Engineer: The target is a glutaredoxin family protein from Planctomycetota: MLGFGRSAGRQVEVFSREGCHLCEEVLATLARYRRRHRLEITVHDINSNPVWLENYHDKIPVVRIDGRDRFFGQVDEVLLRRVLDPGS

The starting design is a 79-residue minibinder: GLSRRQRRDRRRARRMRRIYRRHRRAILRSARRHGLEFLIPLLERLARGEEGTLTPDDADDVEVLETMVEEYVFPELRR

Backbone model:
Amino acid sequence: MLGFGRSAGRQVEVFSREGCHLCEEVLATLARYRRRHRLEITVHDINSNPVWLENYHDKIPVVRIDGRDRFFGQVDEVLLRRVLDPGS
Amino acid sequence: GLSRRQRRDRRRARRMRRIYRRHRRAILRSARRHGLEFLIPLLERLARGEEGTLTPDDADDVEVLETMVEEYVFPELRR
């Protein structure tokens, strides 16, 4: 561990599928916070994994942050800011 | 004993429990509307009085729920 004080980035996963306009909107919203919170955004196609398809087909877009599902269907920016900056 | 932060987290959790027990339907509707359905199990844990078992992650989630309530359900609670 380097003790230089730089915080690690946030791992953001968006569960999506082809043609999902709500998923595109969520990605655009997340992009606005990418630099400030060092978001590392990965997009997953739920059709590529049967567990994801079963769990998420009626919930996409699903936003997982640092391994925890945090938003289904949309991302509210007020709530997103609280999630990205807890205790402030 | 409990740290200052742990005492604060428990007070917030107890406050959220009281609000949730009194306004369950409105809070569940708001959680679903704003994409926070994944936090409904935490609300149910709070309703059962389990705030003593909250992890730091749970406490952060209580703050998200508090924000949702103050912004969208009962703005008069913002103080």

How does it sit?

Analyst: Binder helix 3 and the loop before it meet the target strand carrying F71 and F72. Helix 4 covers target V78, L79, R82 and V83 and offers acidic side chains to R68 and R70. All structures and binding changes here are computed, not measured.

Engineer: The first mutant has H34I and V64D. Binder H34 hydrogen-bonds to target D76 and touches L79, while V64 rests against R82 and V83.

Analyst: It scores far below the start, with no reliable pose. Isoleucine cannot make that hydrogen bond, and aspartate brings charge to a nonpolar contact; either could be responsible.

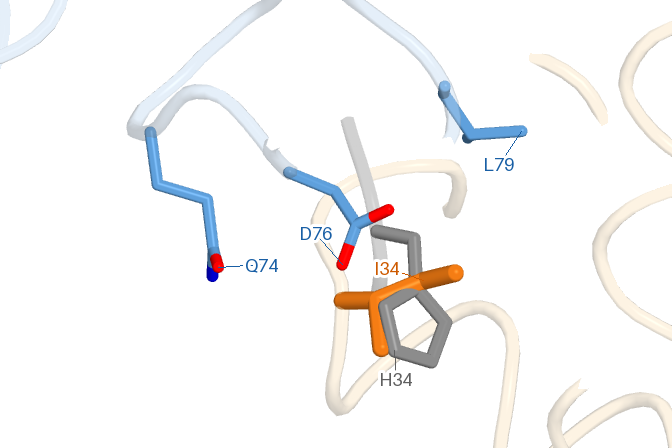
H34I beside target Q74, D76 and L79, with the old side chain gray, the new one orange and target residues blue. Dashes in these pictures mark polar contacts in a single prediction; the discussion ignores those that don't recur across predictions.

Engineer: What about G35E with D61F? G35 hydrogen-bonds backbone to backbone with target F72, and D61 forms salt bridges with R68 and R70.

Analyst: Predicted affinity is much lower, and the placement is uncertain. The loop may need glycine's flexibility, and phenylalanine cannot balance the arginines' charge.

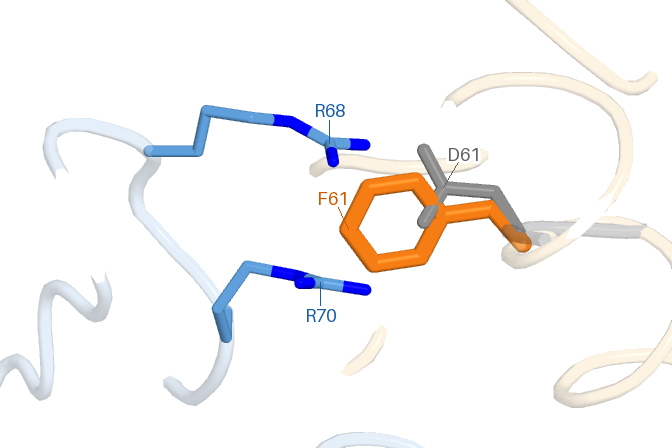
D61F laid onto the earlier design's pose, near target R68 and R70.

Engineer: And E63Y with Y72S? Binder E63 hydrogen-bonds to target G87's backbone. Y72 hydrogen-bonds to D76 and lies against it and L79.

Analyst: That comes out far behind in the prediction, without a dependable pose. Serine may be too small to cover that patch, though the mutations aren't separated.

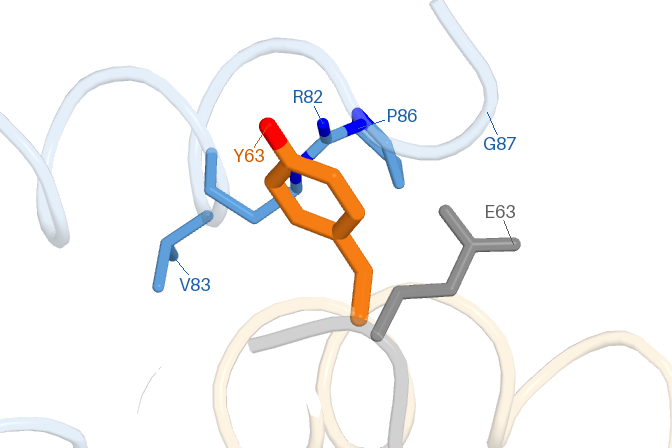
E63Y laid onto the earlier design's pose, near target R82, V83, P86 and G87.

Engineer: Take R33E and D60Q. R33 has a backbone hydrogen bond to target Q74, and D60 touches P86.

Analyst: The pair is expected to reduce affinity. No trustworthy pose emerges, so contacts can't explain why.

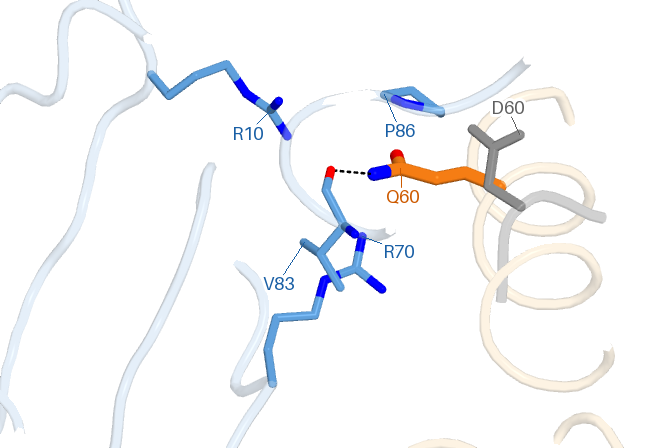
D60Q with target R10, R70, V83 and P86.

Engineer: How about R33K with L36I? R33 makes that bond to Q74, and L36 sits against target F71 and L79.

Analyst: This mutant scores far above the start and becomes the incumbent. Both new residues keep the old contacts, while binder V64 gains contact with L79 and H34 loses it. Such small shifts don't explain so large a gain.

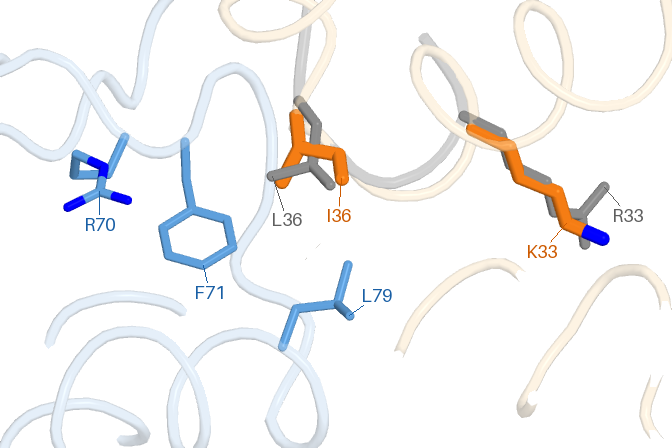
L36I and R33K, with target R70, F71 and L79.

Engineer: Suppose I36L restores the leucine, alongside F38M. I36 touches target F71 and L79, and F38 now touches D69, R70 and F72.

Analyst: Predicted affinity is higher, making this the incumbent, with K33 and M38 carried forward. L36 keeps both partners, M38 adds F71 to phenylalanine's contacts, and H34 takes L79 back from V64. Flexible methionine may follow the strand more closely than a rigid ring.

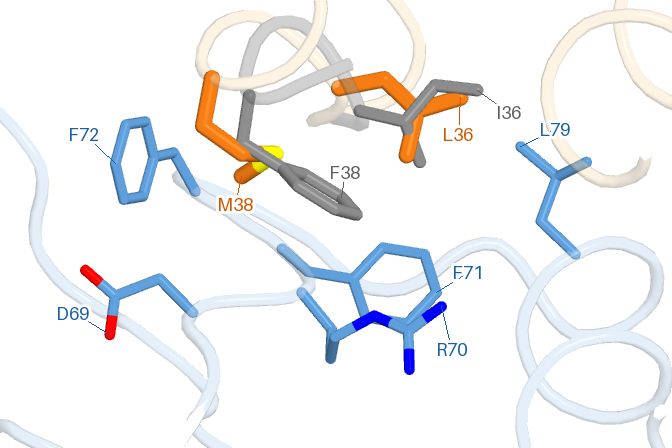
F38M and I36L, with target D69, R70, F71, F72 and L79.

Engineer: What of E63Y with Y72L? In the incumbent, E63 forms a salt bridge with target R82, and Y72 touches and hydrogen-bonds to D76.

Analyst: It scores about level, so the incumbent stays. Y63 lies against R82 and hydrogen-bonds to it; L72 loses the hydrogen bond but touches D76 and L79. This suggests serine was the trouble in the earlier E63Y mutant, although the background differs.

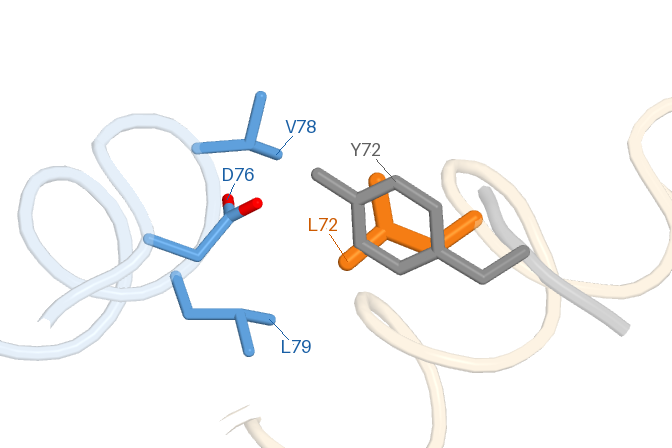
Y72L with target D76, V78 and L79.

Engineer: Consider K33Q and G35V, at the residues making backbone bonds to target Q74 and F72.

Analyst: They are expected to reduce affinity sharply, and the pose is unresolved. Branched valine could distort the glycine loop, but K33Q may contribute.

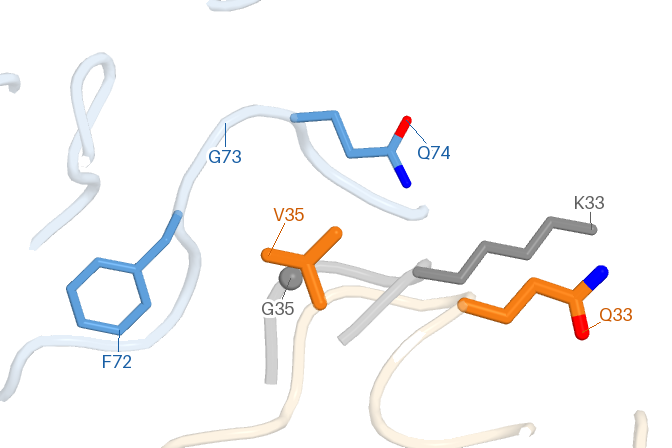
G35V and K33Q, with target F72, G73 and Q74.

Engineer: And D61I with E63Q? D61 pairs with target R68 and R70, and E63 with R82.

Analyst: The mutant falls far behind in the prediction, with no convincing placement. Neither replacement can form a salt bridge, a plausible cost against this arginine-rich surface.

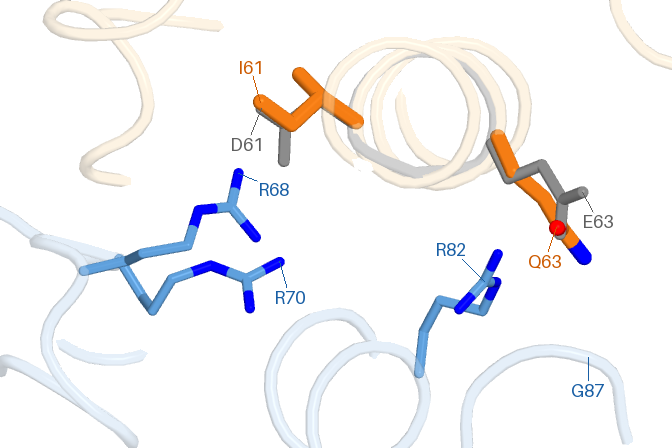
E63Q and D61I laid onto the earlier design's pose, near target R68, R70, R82 and G87.

Engineer: How do I27V and E63R fare? I27, in binder helix 2, has no stable target contact, and E63 has its salt bridge to R82.

Analyst: They score above the incumbent, and both carry forward. V27 also lacks steady contact, and H34 lets go of L79. R63 sits near the like-charged R82 but touches P86 and hydrogen-bonds to its backbone. Reaching that loop may outweigh the repulsion, or V27 may help indirectly.

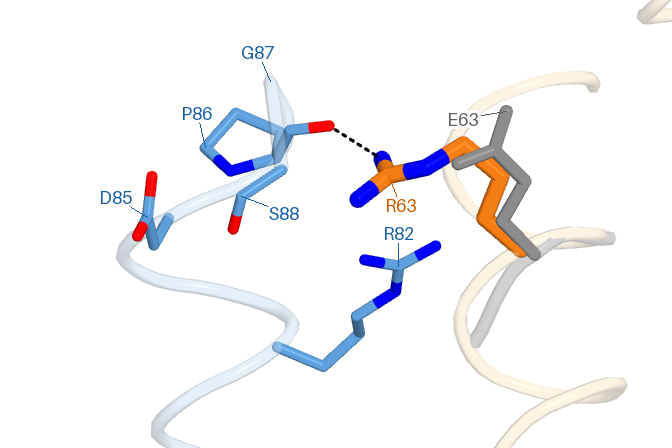
E63R with target R82, D85, P86, G87 and S88.

Engineer: What about E37Y and Y72F? Binder E37 now has a salt bridge with target K59, and Y72 still touches and hydrogen-bonds to D76.

Analyst: Predicted affinity is lower. Y37 rests on target F72, and binder F72 touches D76 and L79. R63 gains a bond to R82's backbone, while M38 loses F71. Since Y72L gave up the D76 bond in a level mutant, the lost salt bridge is the likelier cost.

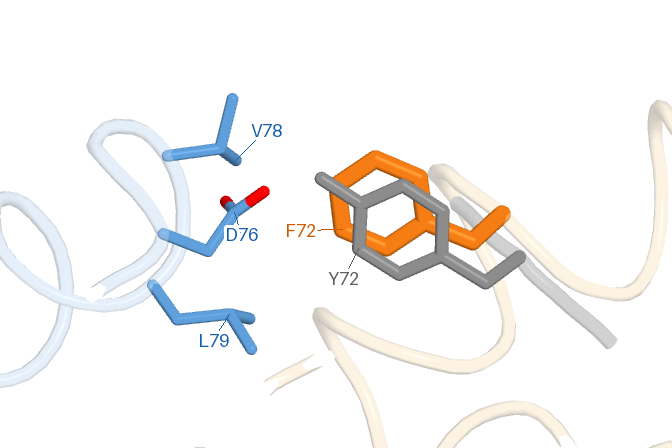
Y72F with target D76, V78 and L79.

Engineer: Take L36W with E71D. L36 nestles against target F71 and L79, and binder E71 touches V78.

Analyst: That scores far below the incumbent and has no credible pose. Tryptophan may overfill the site, and shorter aspartate may not reach V78.

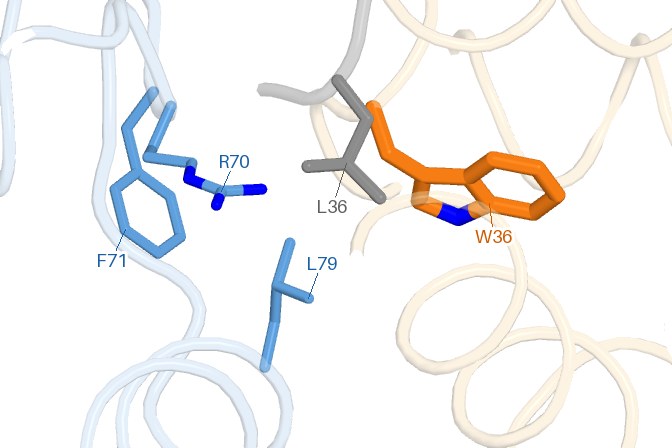
L36W with target R70, F71 and L79.

Engineer: And G35M with R63N? G35 holds the backbone bond to target F72, while R63 touches and bonds to P86.

Analyst: A large drop in affinity is expected. M35 touches F72 without the backbone bond, K33 loses its Q74 bond, and L36 and M38 both lose F71. N63 touches R82 and keeps the P86 bond, and D60 gains contact with P86. The losses cluster around position 35, suggesting a side chain there dislodges the loop.

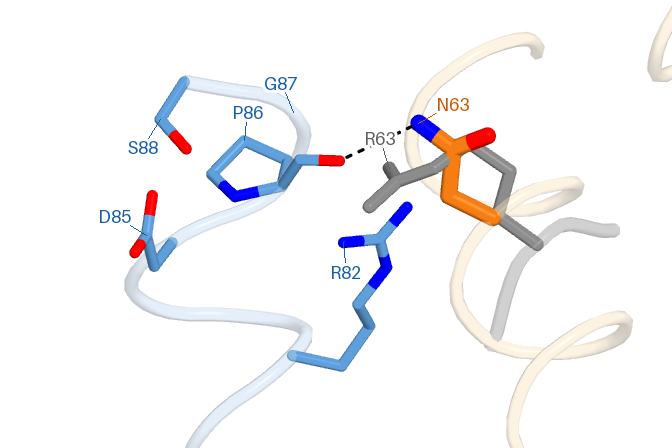
R63N with target R82, D85, P86, G87 and S88.

Engineer: How about M38S and R63Q? M38 spans target R70, F71 and F72, and R63 engages P86.

Analyst: The prediction puts this far behind. S38 reaches only F72, Q63 hydrogen-bonds to R82 instead of P86, and binder D60 loses its salt bridges with R68 and R70. Serine probably leaves a gap along the strand, though either mutation could matter.

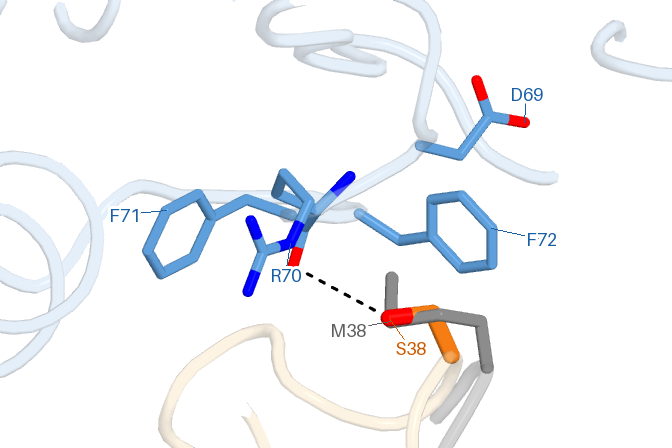
M38S with target D69, R70, F71 and F72.

Engineer: Consider D57W and D61Y. Both aspartates form salt bridges with target R68, and D61 also with R70.

Analyst: Predicted affinity is far lower, with no settled pose. Bulky neutral rings presumably suit these arginines less than carboxylates do.

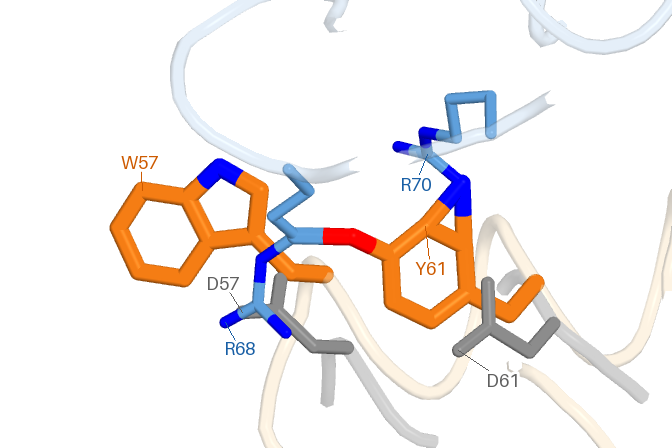
D61Y and D57W, with target R68 and R70.

Engineer: What of L36R with R63K? L36 contacts target F71 and L79, and R63 contacts P86.

Analyst: It scores far below the incumbent. R36 keeps both contacts and bonds to R70's backbone, but brings positive charge against that arginine. K63 touches R82 instead of P86, and D60 loses both salt bridges. Charge in leucine's nonpolar site is a likely cost, though not isolated.

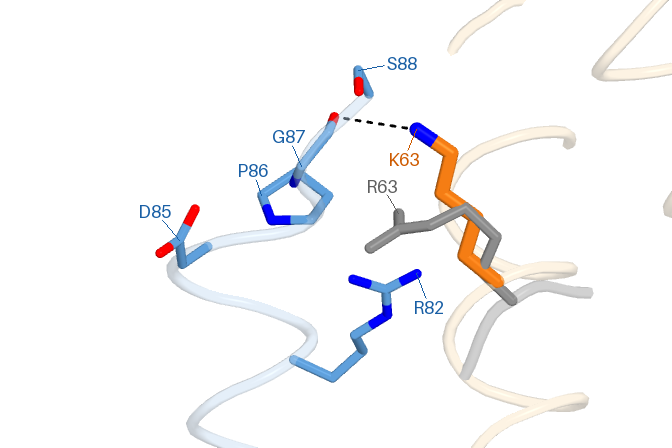
R63K with target R82, D85, P86, G87 and S88.

Engineer: Which design is best overall?

Analyst: The one carrying I27V, R33K, F38M and E63R, which scores far above the start and has a confidently predicted interface: GLSRRQRRDRRRARRMRRIYRRHRRAVLRSARKHGLEMLIPLLERLARGEEGTLTPDDADDVRVLETMVEEYVFPELRR

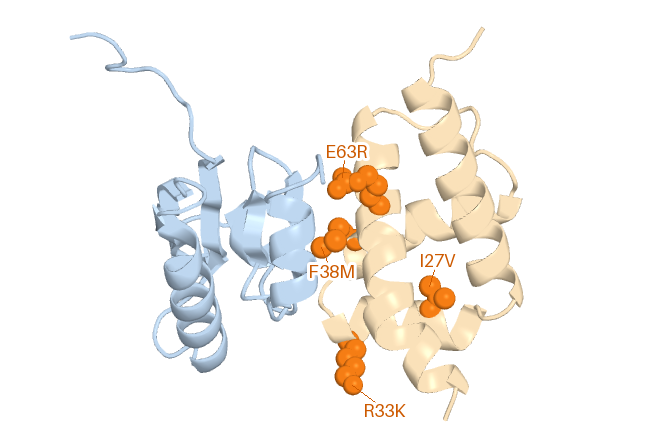
The whole final complex, target pale blue and binder pale orange, with side chains that differ from the start as orange spheres.

Engineer: So what does this target want from a binder?

Analyst: The predictions favor glycine at binder position 35 for the backbone bond to target F72, leucine or isoleucine at 36 against F71 and L79, and methionine at 38 along the strand, with lysine at 33. They favor acids at 57, 60 and 61 facing R68 and R70, and at 37 facing K59. V64, T67, M68 and E71 cover the target helix, tyrosine or leucine suits 72, and arginine at 63 reaches P86.

They disfavor side chains at 35, bulk or charge at 36, serine at 38 or 72, and hydrophobic replacements for D61. Every mutant paired two mutations, so each single-position preference remains an inference.